# Side-chain choices in a minibinder for a flavodoxin domain

The target was a flavodoxin domain-containing protein from Eubacteriales, and the sequence used may represent just one domain of it.

Target sequence: MILYFTGTGNSRHIANRIAAATGDTVTDIGARIKAGDTSAVVTDGKAVFVTPTYAWRIPKIVENWIRAVDFDGAEKAWFVMDCGGEIGNAAKYNRRLCADKGIAYMGTA

The site was formed mainly by the target's loops, notably the stretch from T53 to P59, which includes aromatic Y54 and W56 and basic R57. Nearby helices supplied K60, I61, K92 and Y93, and a strand supplied F5.

The starting minibinder, 91 residues long, was: QAPELSYDRDEVQLRVNLGGRSPSNFFDLSAAELRRSGRFTPRDMTVDVDDDGNEIATVTARPNDPDLSEEDALDLFSDVMNDVESEIFFQ

The two are predicted to dock like this:
Amino acid sequence: MILYFTGTGNSRHIANRIAAATGDTVTDIGARIKAGDTSAVVTDGKAVFVTPTYAWRIPKIVENWIRAVDFDGAEKAWFVMDCGGEIGNAAKYNRRLCADKGIAYMGTA
Amino acid sequence: QAPELSYDRDEVQLRVNLGGRSPSNFFDLSAAELRRSGRFTPRDMTVDVDDDGNEIATVTARPNDPDLSEEDALDLFSDVMNDVESEIFFQ
Repeated sequence: MILYFTGTGNSRHIANRIAAATGDTVTDIGARIKAGDTSAVVTDGKAVFVTPTYAWRIPKIVENWIRAVDFDGAEKAWFVMDCGGEIGNAAKYNRRLCADKGIAYMGTA
Repeated sequence: QAPELSYDRDEVQLRVNLGGRSPSNFFDLSAAELRRSGRFTPRDMTVDVDDDGNEIATVTARPNDPDLSEEDALDLFSDVMNDVESEIFFQ
């Protein structure tokens, strides 16, 4: 499953390109946040988070949403971050998020 | 590419593409959030235009605790400025 959050549209374009290549479904995190929807998300064991980079991290509003949602069946997670500069320490924060959720951290790109 | 966050001479700095958002709103919120944190004093806030025509905001601040390590200063600054970017861009 491809889950995306976008501020300017770039992360949506990236998510759609990944989904087209893999045949995975796409979930709009921003739409769920605006709706107050923290209901469980059912995956096939794989989650790919596509987000912008805010100050070295995924947006805290996205991280908070991920922490509030049960990812039923998720075993592995990847992060694809849209960044105009260096990613910095993003992997450190994403690894900690996955550890807290009990999901295997597979990497940040 | 310039780093998004950096540390130099006891100051922390963020550079961000405004994506057409108001520089004055971004700076007002940045100053407010930095002061409210109790951890930073806002220093410099400027806008430049890059080679592609994008408005690039630069926010510089000084940690209020002079004994704060570079790593801890950047972690705290990242936390504050992530909130600012979230408010500006997720409207």

It met the site chiefly with its second helix, flanked by its first strand and terminal loops. All structures and binding effects described here were computed, and none was measured. Substitutions always refer to the binder, and each trial was made on and compared with the best design so far, called the working design.

## Trial 1: Q1→V

Q1→V was predicted to be harmless, with no clear gain. At the tip of the binder's N-terminal loop, glutamine had only grazed the target's G84, G85 and E86, whereas valine rested against G85. This small contact apparently added little, and the substitution was not kept.

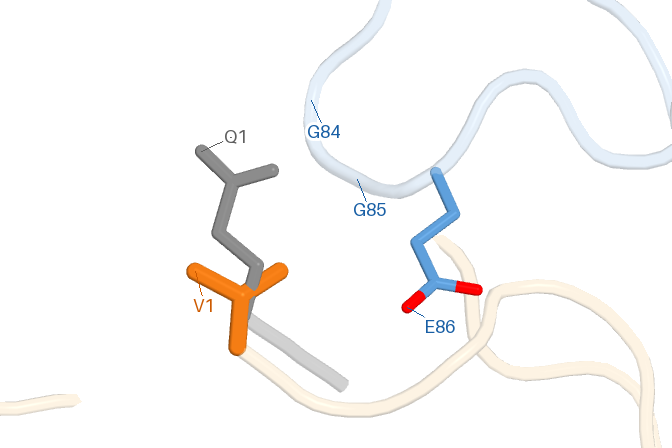
Q1→V beside the target's G84, G85 and E86, with the old side chain gray, the new one orange and target residues blue. Only one of the repeated predictions is pictured each time, with dashes for its possible hydrogen bonds; the description keeps to bonds found in a majority of the models.

## Trial 2: N82→E

N82→E gave a poorer predicted binder. In the second helix, N82 had hydrogen-bonded to the backbone of the target's Y54, I58 and K60 and lain against Y54, P59 and K60. The variant could not be placed reliably on the target. Glutamate is longer and cannot donate hydrogen bonds as an amide does, so it probably suited this stretch of backbone badly.

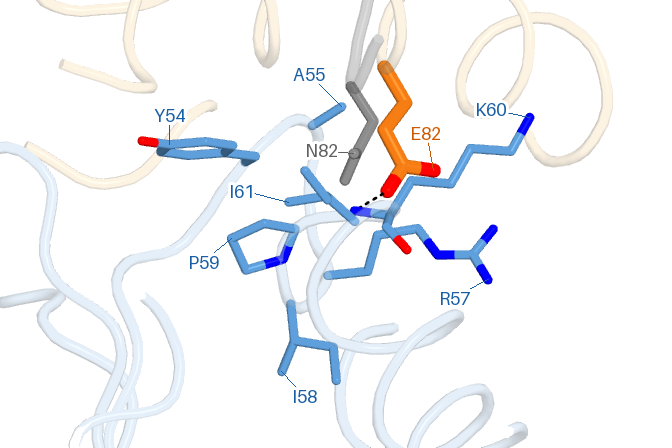
N82→E with the target's Y54, A55 and R57 through I61.

## Trial 3: P3→S/D79→E/S86→Q

With P3→S/D79→E/S86→Q, the modelled interface improved. In the N-terminal loop, P3 had scarcely reached the target's E86, while serine hydrogen-bonded to the backbone of its A55. In the second helix, Q86 retained serine's contact with the target's Y54, added one with I61 and hydrogen-bonded to the backbone of K60 and I61.

There were losses too: E79 gave up aspartate's salt bridges to the target's R57 and K60, and binder E4 lost its hold on A55 and W56. The new hydrogen bonds may have outweighed these, although no single substitution could be credited. All three entered the working design.

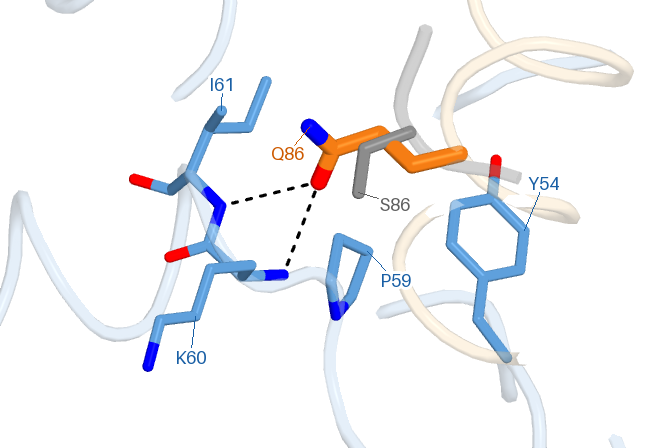
S86→Q with the target's Y54, P59, K60 and I61.

## Trial 4: E4→S/L18→R/N82→T

E4→S/L18→R/N82→T was predicted to be very harmful. No dependable binding arrangement emerged. Neither E4 in the first strand nor L18 in a loop had been in steady contact with the target, so suspicion fell on the loss of N82's hydrogen bonds, which short, branched threonine might not reproduce. Effects of the other substitutions on the fold could not be excluded.

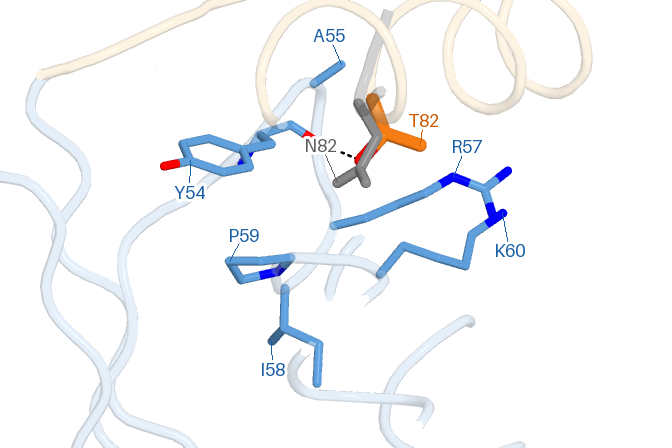
N82→T with the target's Y54, A55 and R57 through K60.

## Trial 5: L5→N/D75→Q/F90→S

The modelled interface deteriorated sharply with L5→N/D75→Q/F90→S. Strand residue L5 had lain against the target's A55 and W56, and loop residue F90 against its F5, K34 and I61. D75, in the second helix, had formed a salt bridge with the target's K92 and a hydrogen bond with Y93. Removing nonpolar surface and a charge together plausibly explained why the variant found no settled position, but the blame could not be apportioned.

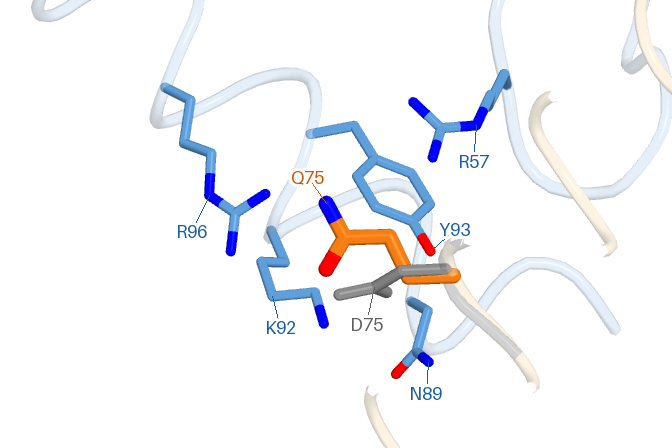
D75→Q, with the variant overlaid on the earlier design's pose, near the target's R57, N89, K92, Y93 and R96.

## Trial 6: E85→D

E85→D alone produced a much poorer predicted binder. From the second helix, glutamate had stretched along the target's Y54 and hydrogen-bonded to the backbone of A55. With aspartate, the placement of the binder became uncertain. Since the charge was unchanged and the side chain only one methylene shorter, reach was probably what mattered.

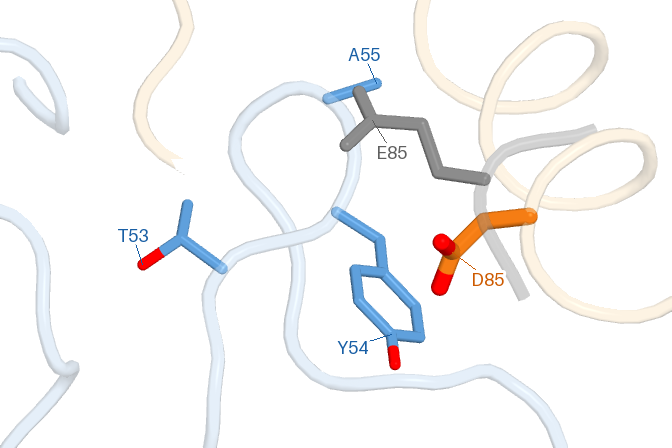
E85→D, with the variant overlaid on the earlier design's pose, near the target's T53, Y54 and A55.

## Trial 7: L74→M

L74→M left the modelled interface about as good as before. Leucine, in the second helix, had rested on the target's W56, and methionine did likewise. Either nonpolar side chain seemed able to cover the indole ring, and the working design retained leucine.

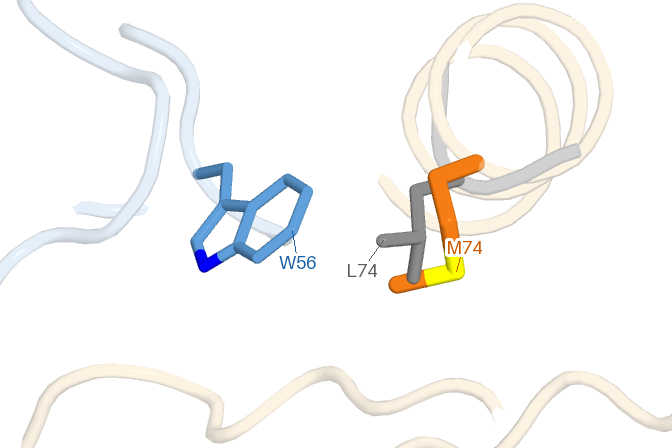
L74→M beside the target's W56.

## Trial 8: Q1→H/A2→R/S3→F

Q1→H/A2→R/S3→F was predicted to be harmful. In the N-terminal loop, H1 gained a main-chain hydrogen bond with the target's G84, and position 2 shifted its contact from C83 to G84. F3 pressed against the target's T53, A55, W56 and C83 but lacked serine's hydrogen bond to A55. The added bulk may have been a poor exchange for that bond, though the substitutions were not tested separately.

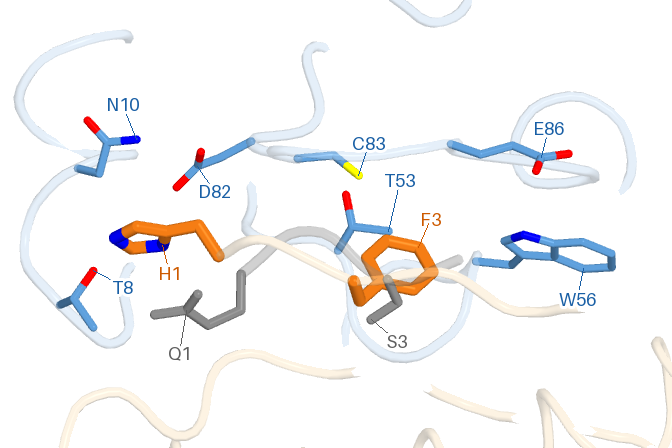
S3→F and Q1→H with the target's T8, N10, T53, W56, D82, C83 and E86.

## Trial 9: L74→N

The modelled interface deteriorated with L74→N. Asparagine still touched the target's W56, while binder N82 stopped resting against the target's R57. Given that methionine had been tolerated, the likely fault was polarity: an amide covering an aromatic ring gives up contact with water for little return.

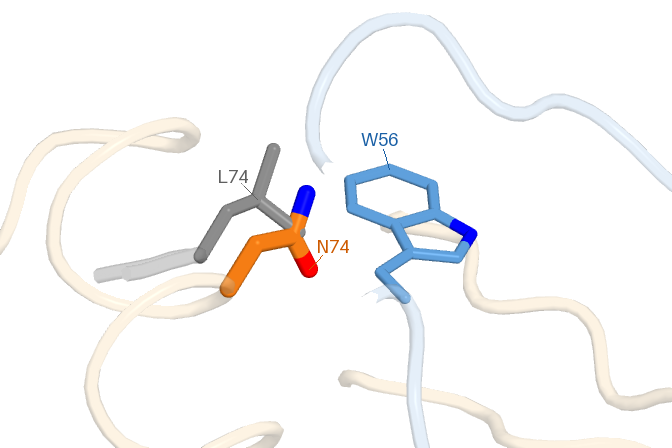
L74→N beside the target's W56.

## Trial 10: N82→Q

N82→Q made a poorer predicted binder. Glutamine lay against the target's R57 and K60 and kept the hydrogen bond to the backbone of I58, but lost those to Y54 and K60. A salt bridge gained between binder D83 and the target's K60 did not compensate. The amide group was preserved, suggesting that its distance from the helix mattered as well as its chemistry.

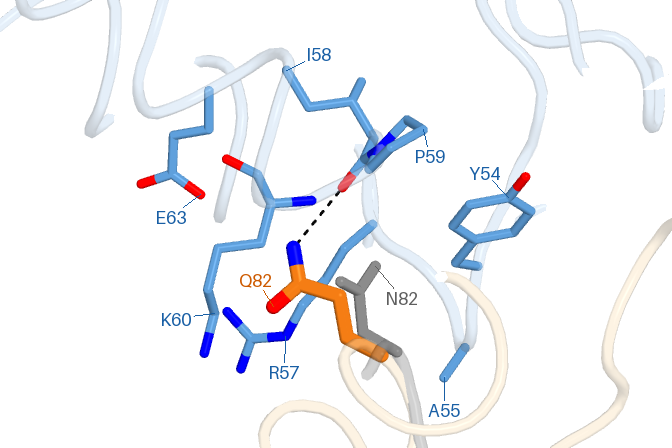
N82→Q with the target's Y54, A55, R57 through K60, and E63.

## Trial 11: S3→W/L5→F/D75→V

A far poorer predicted binder resulted from S3→W/L5→F/D75→V. It had no trustworthy placement on the target. Large rings replaced S3 and L5 beside the target's A55 and W56, where they may have caused crowding, and valine could not make D75's side-chain bonds to the target's K92 and Y93. Any of these changes could have contributed.

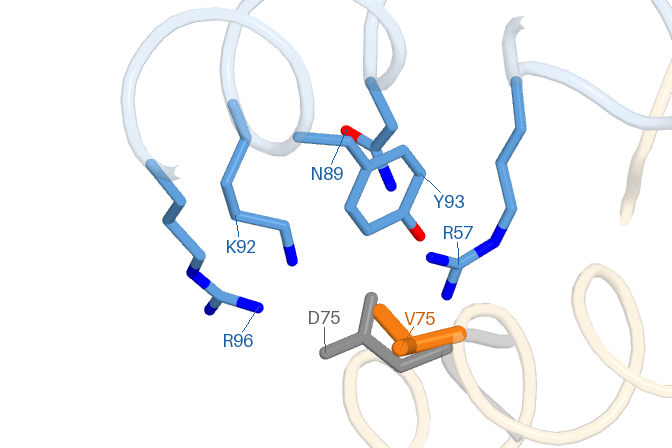
D75→V, with the variant overlaid on the earlier design's pose, near the target's R57, N89, K92, Y93 and R96.

## Trial 12: A2→P/P23→S/M81→Y

The combination A2→P/P23→S/M81→Y was predicted to be harmful. Proline extended position 2's contact from the target's C83 to include G84. Position 23, in the first helix, had no steady contact before or after, and position 81, in the second, still only brushed the target's A55. Binder N82 no longer rested on the target's Y54, but these small shifts did not clearly explain the result.

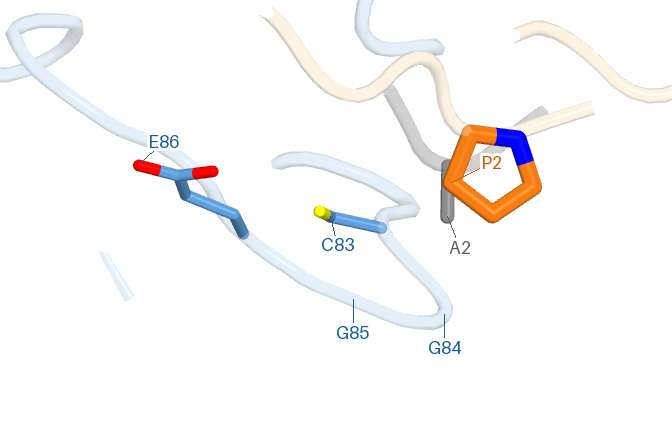
A2→P with the target's C83, G84, G85 and E86.

## Trial 13: N82→L/Q86→I/F90→I

Under N82→L/Q86→I/F90→I, the modelled interface deteriorated severely. The variant could not be positioned with confidence. Leucine and isoleucine lack the amides through which N82 and Q86 had bonded to the target's backbone at Y54, I58, K60 and I61, a likely cause. The effect of shrinking F90, beside the target's F5, could not be separated.

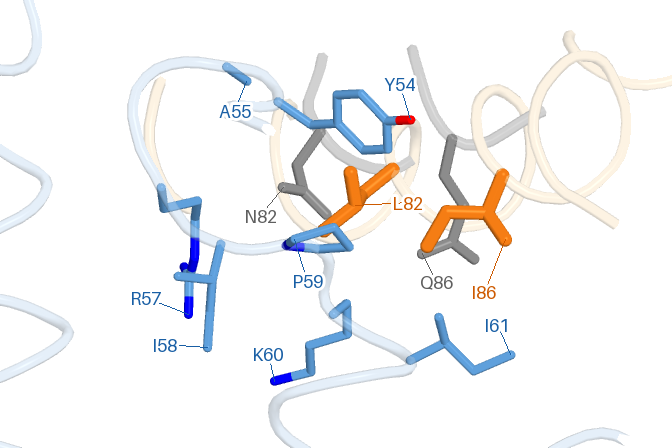
N82→L and Q86→I with the target's Y54, A55 and R57 through I61.

## Trial 14: Q1→V/L5→I/L74→I

Q1→V/L5→I/L74→I was predicted to be helpful. Where Q1 had made only glancing contacts, V1 formed a main-chain hydrogen bond with the target's T53. Like the leucines before them, I5 lay against the target's A55 and W56, and I74 against W56. Elsewhere, the backbone of binder S3 bonded to W56, S78 settled against the target's Y93 and E79 formed a salt bridge with K60, although N82 lost its packing on Y54.

The branched side chains may have seated the binder more snugly. Q1→V alone had made little difference on the starting design, but its share here was unknown. All three substitutions were carried forward.

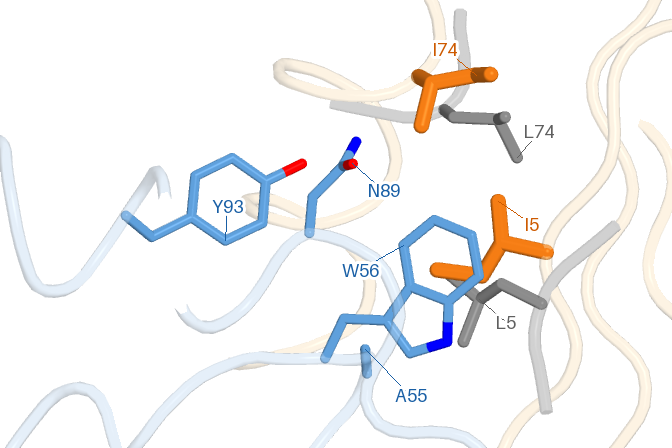
L5→I and L74→I with the target's A55, W56, N89 and Y93.

## Trial 15: D75→P

D75→P was predicted to be highly harmful. Aspartate had formed salt bridges with the target's K92 and R96 and a hydrogen bond with Y93, while its backbone bonded to R57. No reliable complex was obtained with proline, which removed the carboxylate and probably also distorted the second helix.

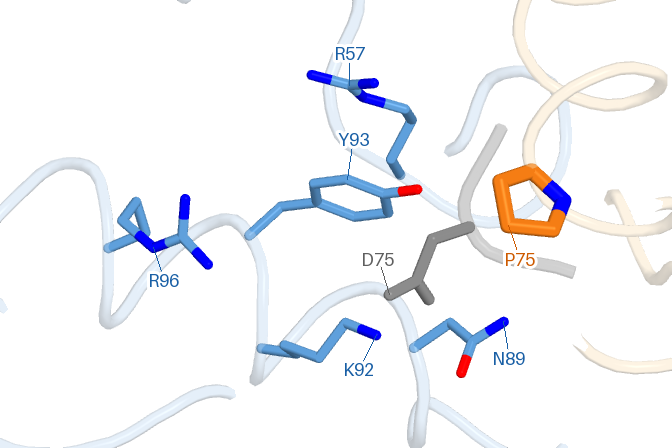
D75→P with the target's R57, N89, K92, Y93 and R96.

## Trial 16: F90→L

F90→L yielded a better predicted binder. In the C-terminal loop, phenylalanine had been lying against the target's F5, T6 and G7, whereas leucine touched only F5. The smaller side chain may have fitted more comfortably, but the contacts alone did not account for the gain. The substitution was kept.

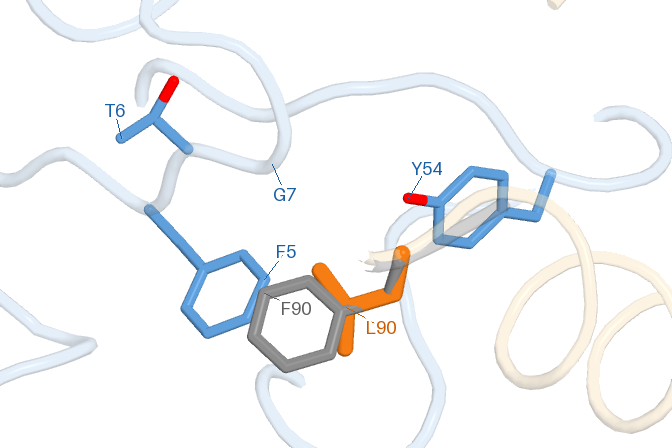
F90→L with the target's F5, T6, G7 and Y54.

## The final design

The best design overall carried Q1→V/P3→S/L5→I/L74→I/D79→E/S86→Q/F90→L. It was a far better predicted binder than the starting design, and its interface was modelled with confidence.

Final sequence: VASEISYDRDEVQLRVNLGGRSPSNFFDLSAAELRRSGRFTPRDMTVDVDDDGNEIATVTARPNDPDLSEEDAIDLFSEVMNDVEQEIFLQ

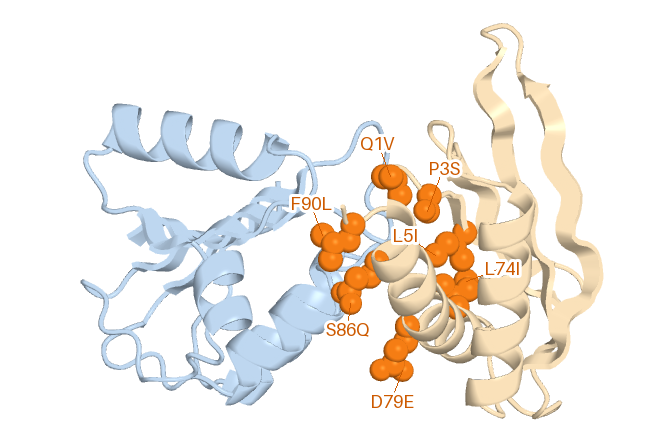
The final complex, with the target pale blue, the binder pale orange and side chains that differ from the start shown as orange spheres.

## What the target wants from a binder

The predictions favored polar side chains of the right length along the target's backbone from Y54 to I61. Asparagine at binder position 82 and glutamate at 85 had the clearest support, since even close relatives fared worse. Q86 and S78 extended this network, although neither was tested alone.

The target's basic residues were met by acids, with binder E71 and D75 pairing with K92, and E79 with K60. Every variant lacking D75 was a much poorer predicted binder, though each also carried other substitutions or introduced proline.

Around the target's A55 and W56, the predictions favored medium-sized nonpolar residues at binder positions 5 and 74, and against its F5 they preferred leucine to phenylalanine at 90. Binder F89 supplied packing on the target's Y54. The changes to avoid were lengthening N82, shortening E85, placing a polar amide at 74 and putting proline at 75. On weaker evidence from combined substitutions, the predictions also disfavored bulky rings at 3 and 5 and nonpolar replacements for the amides at 82 and 86.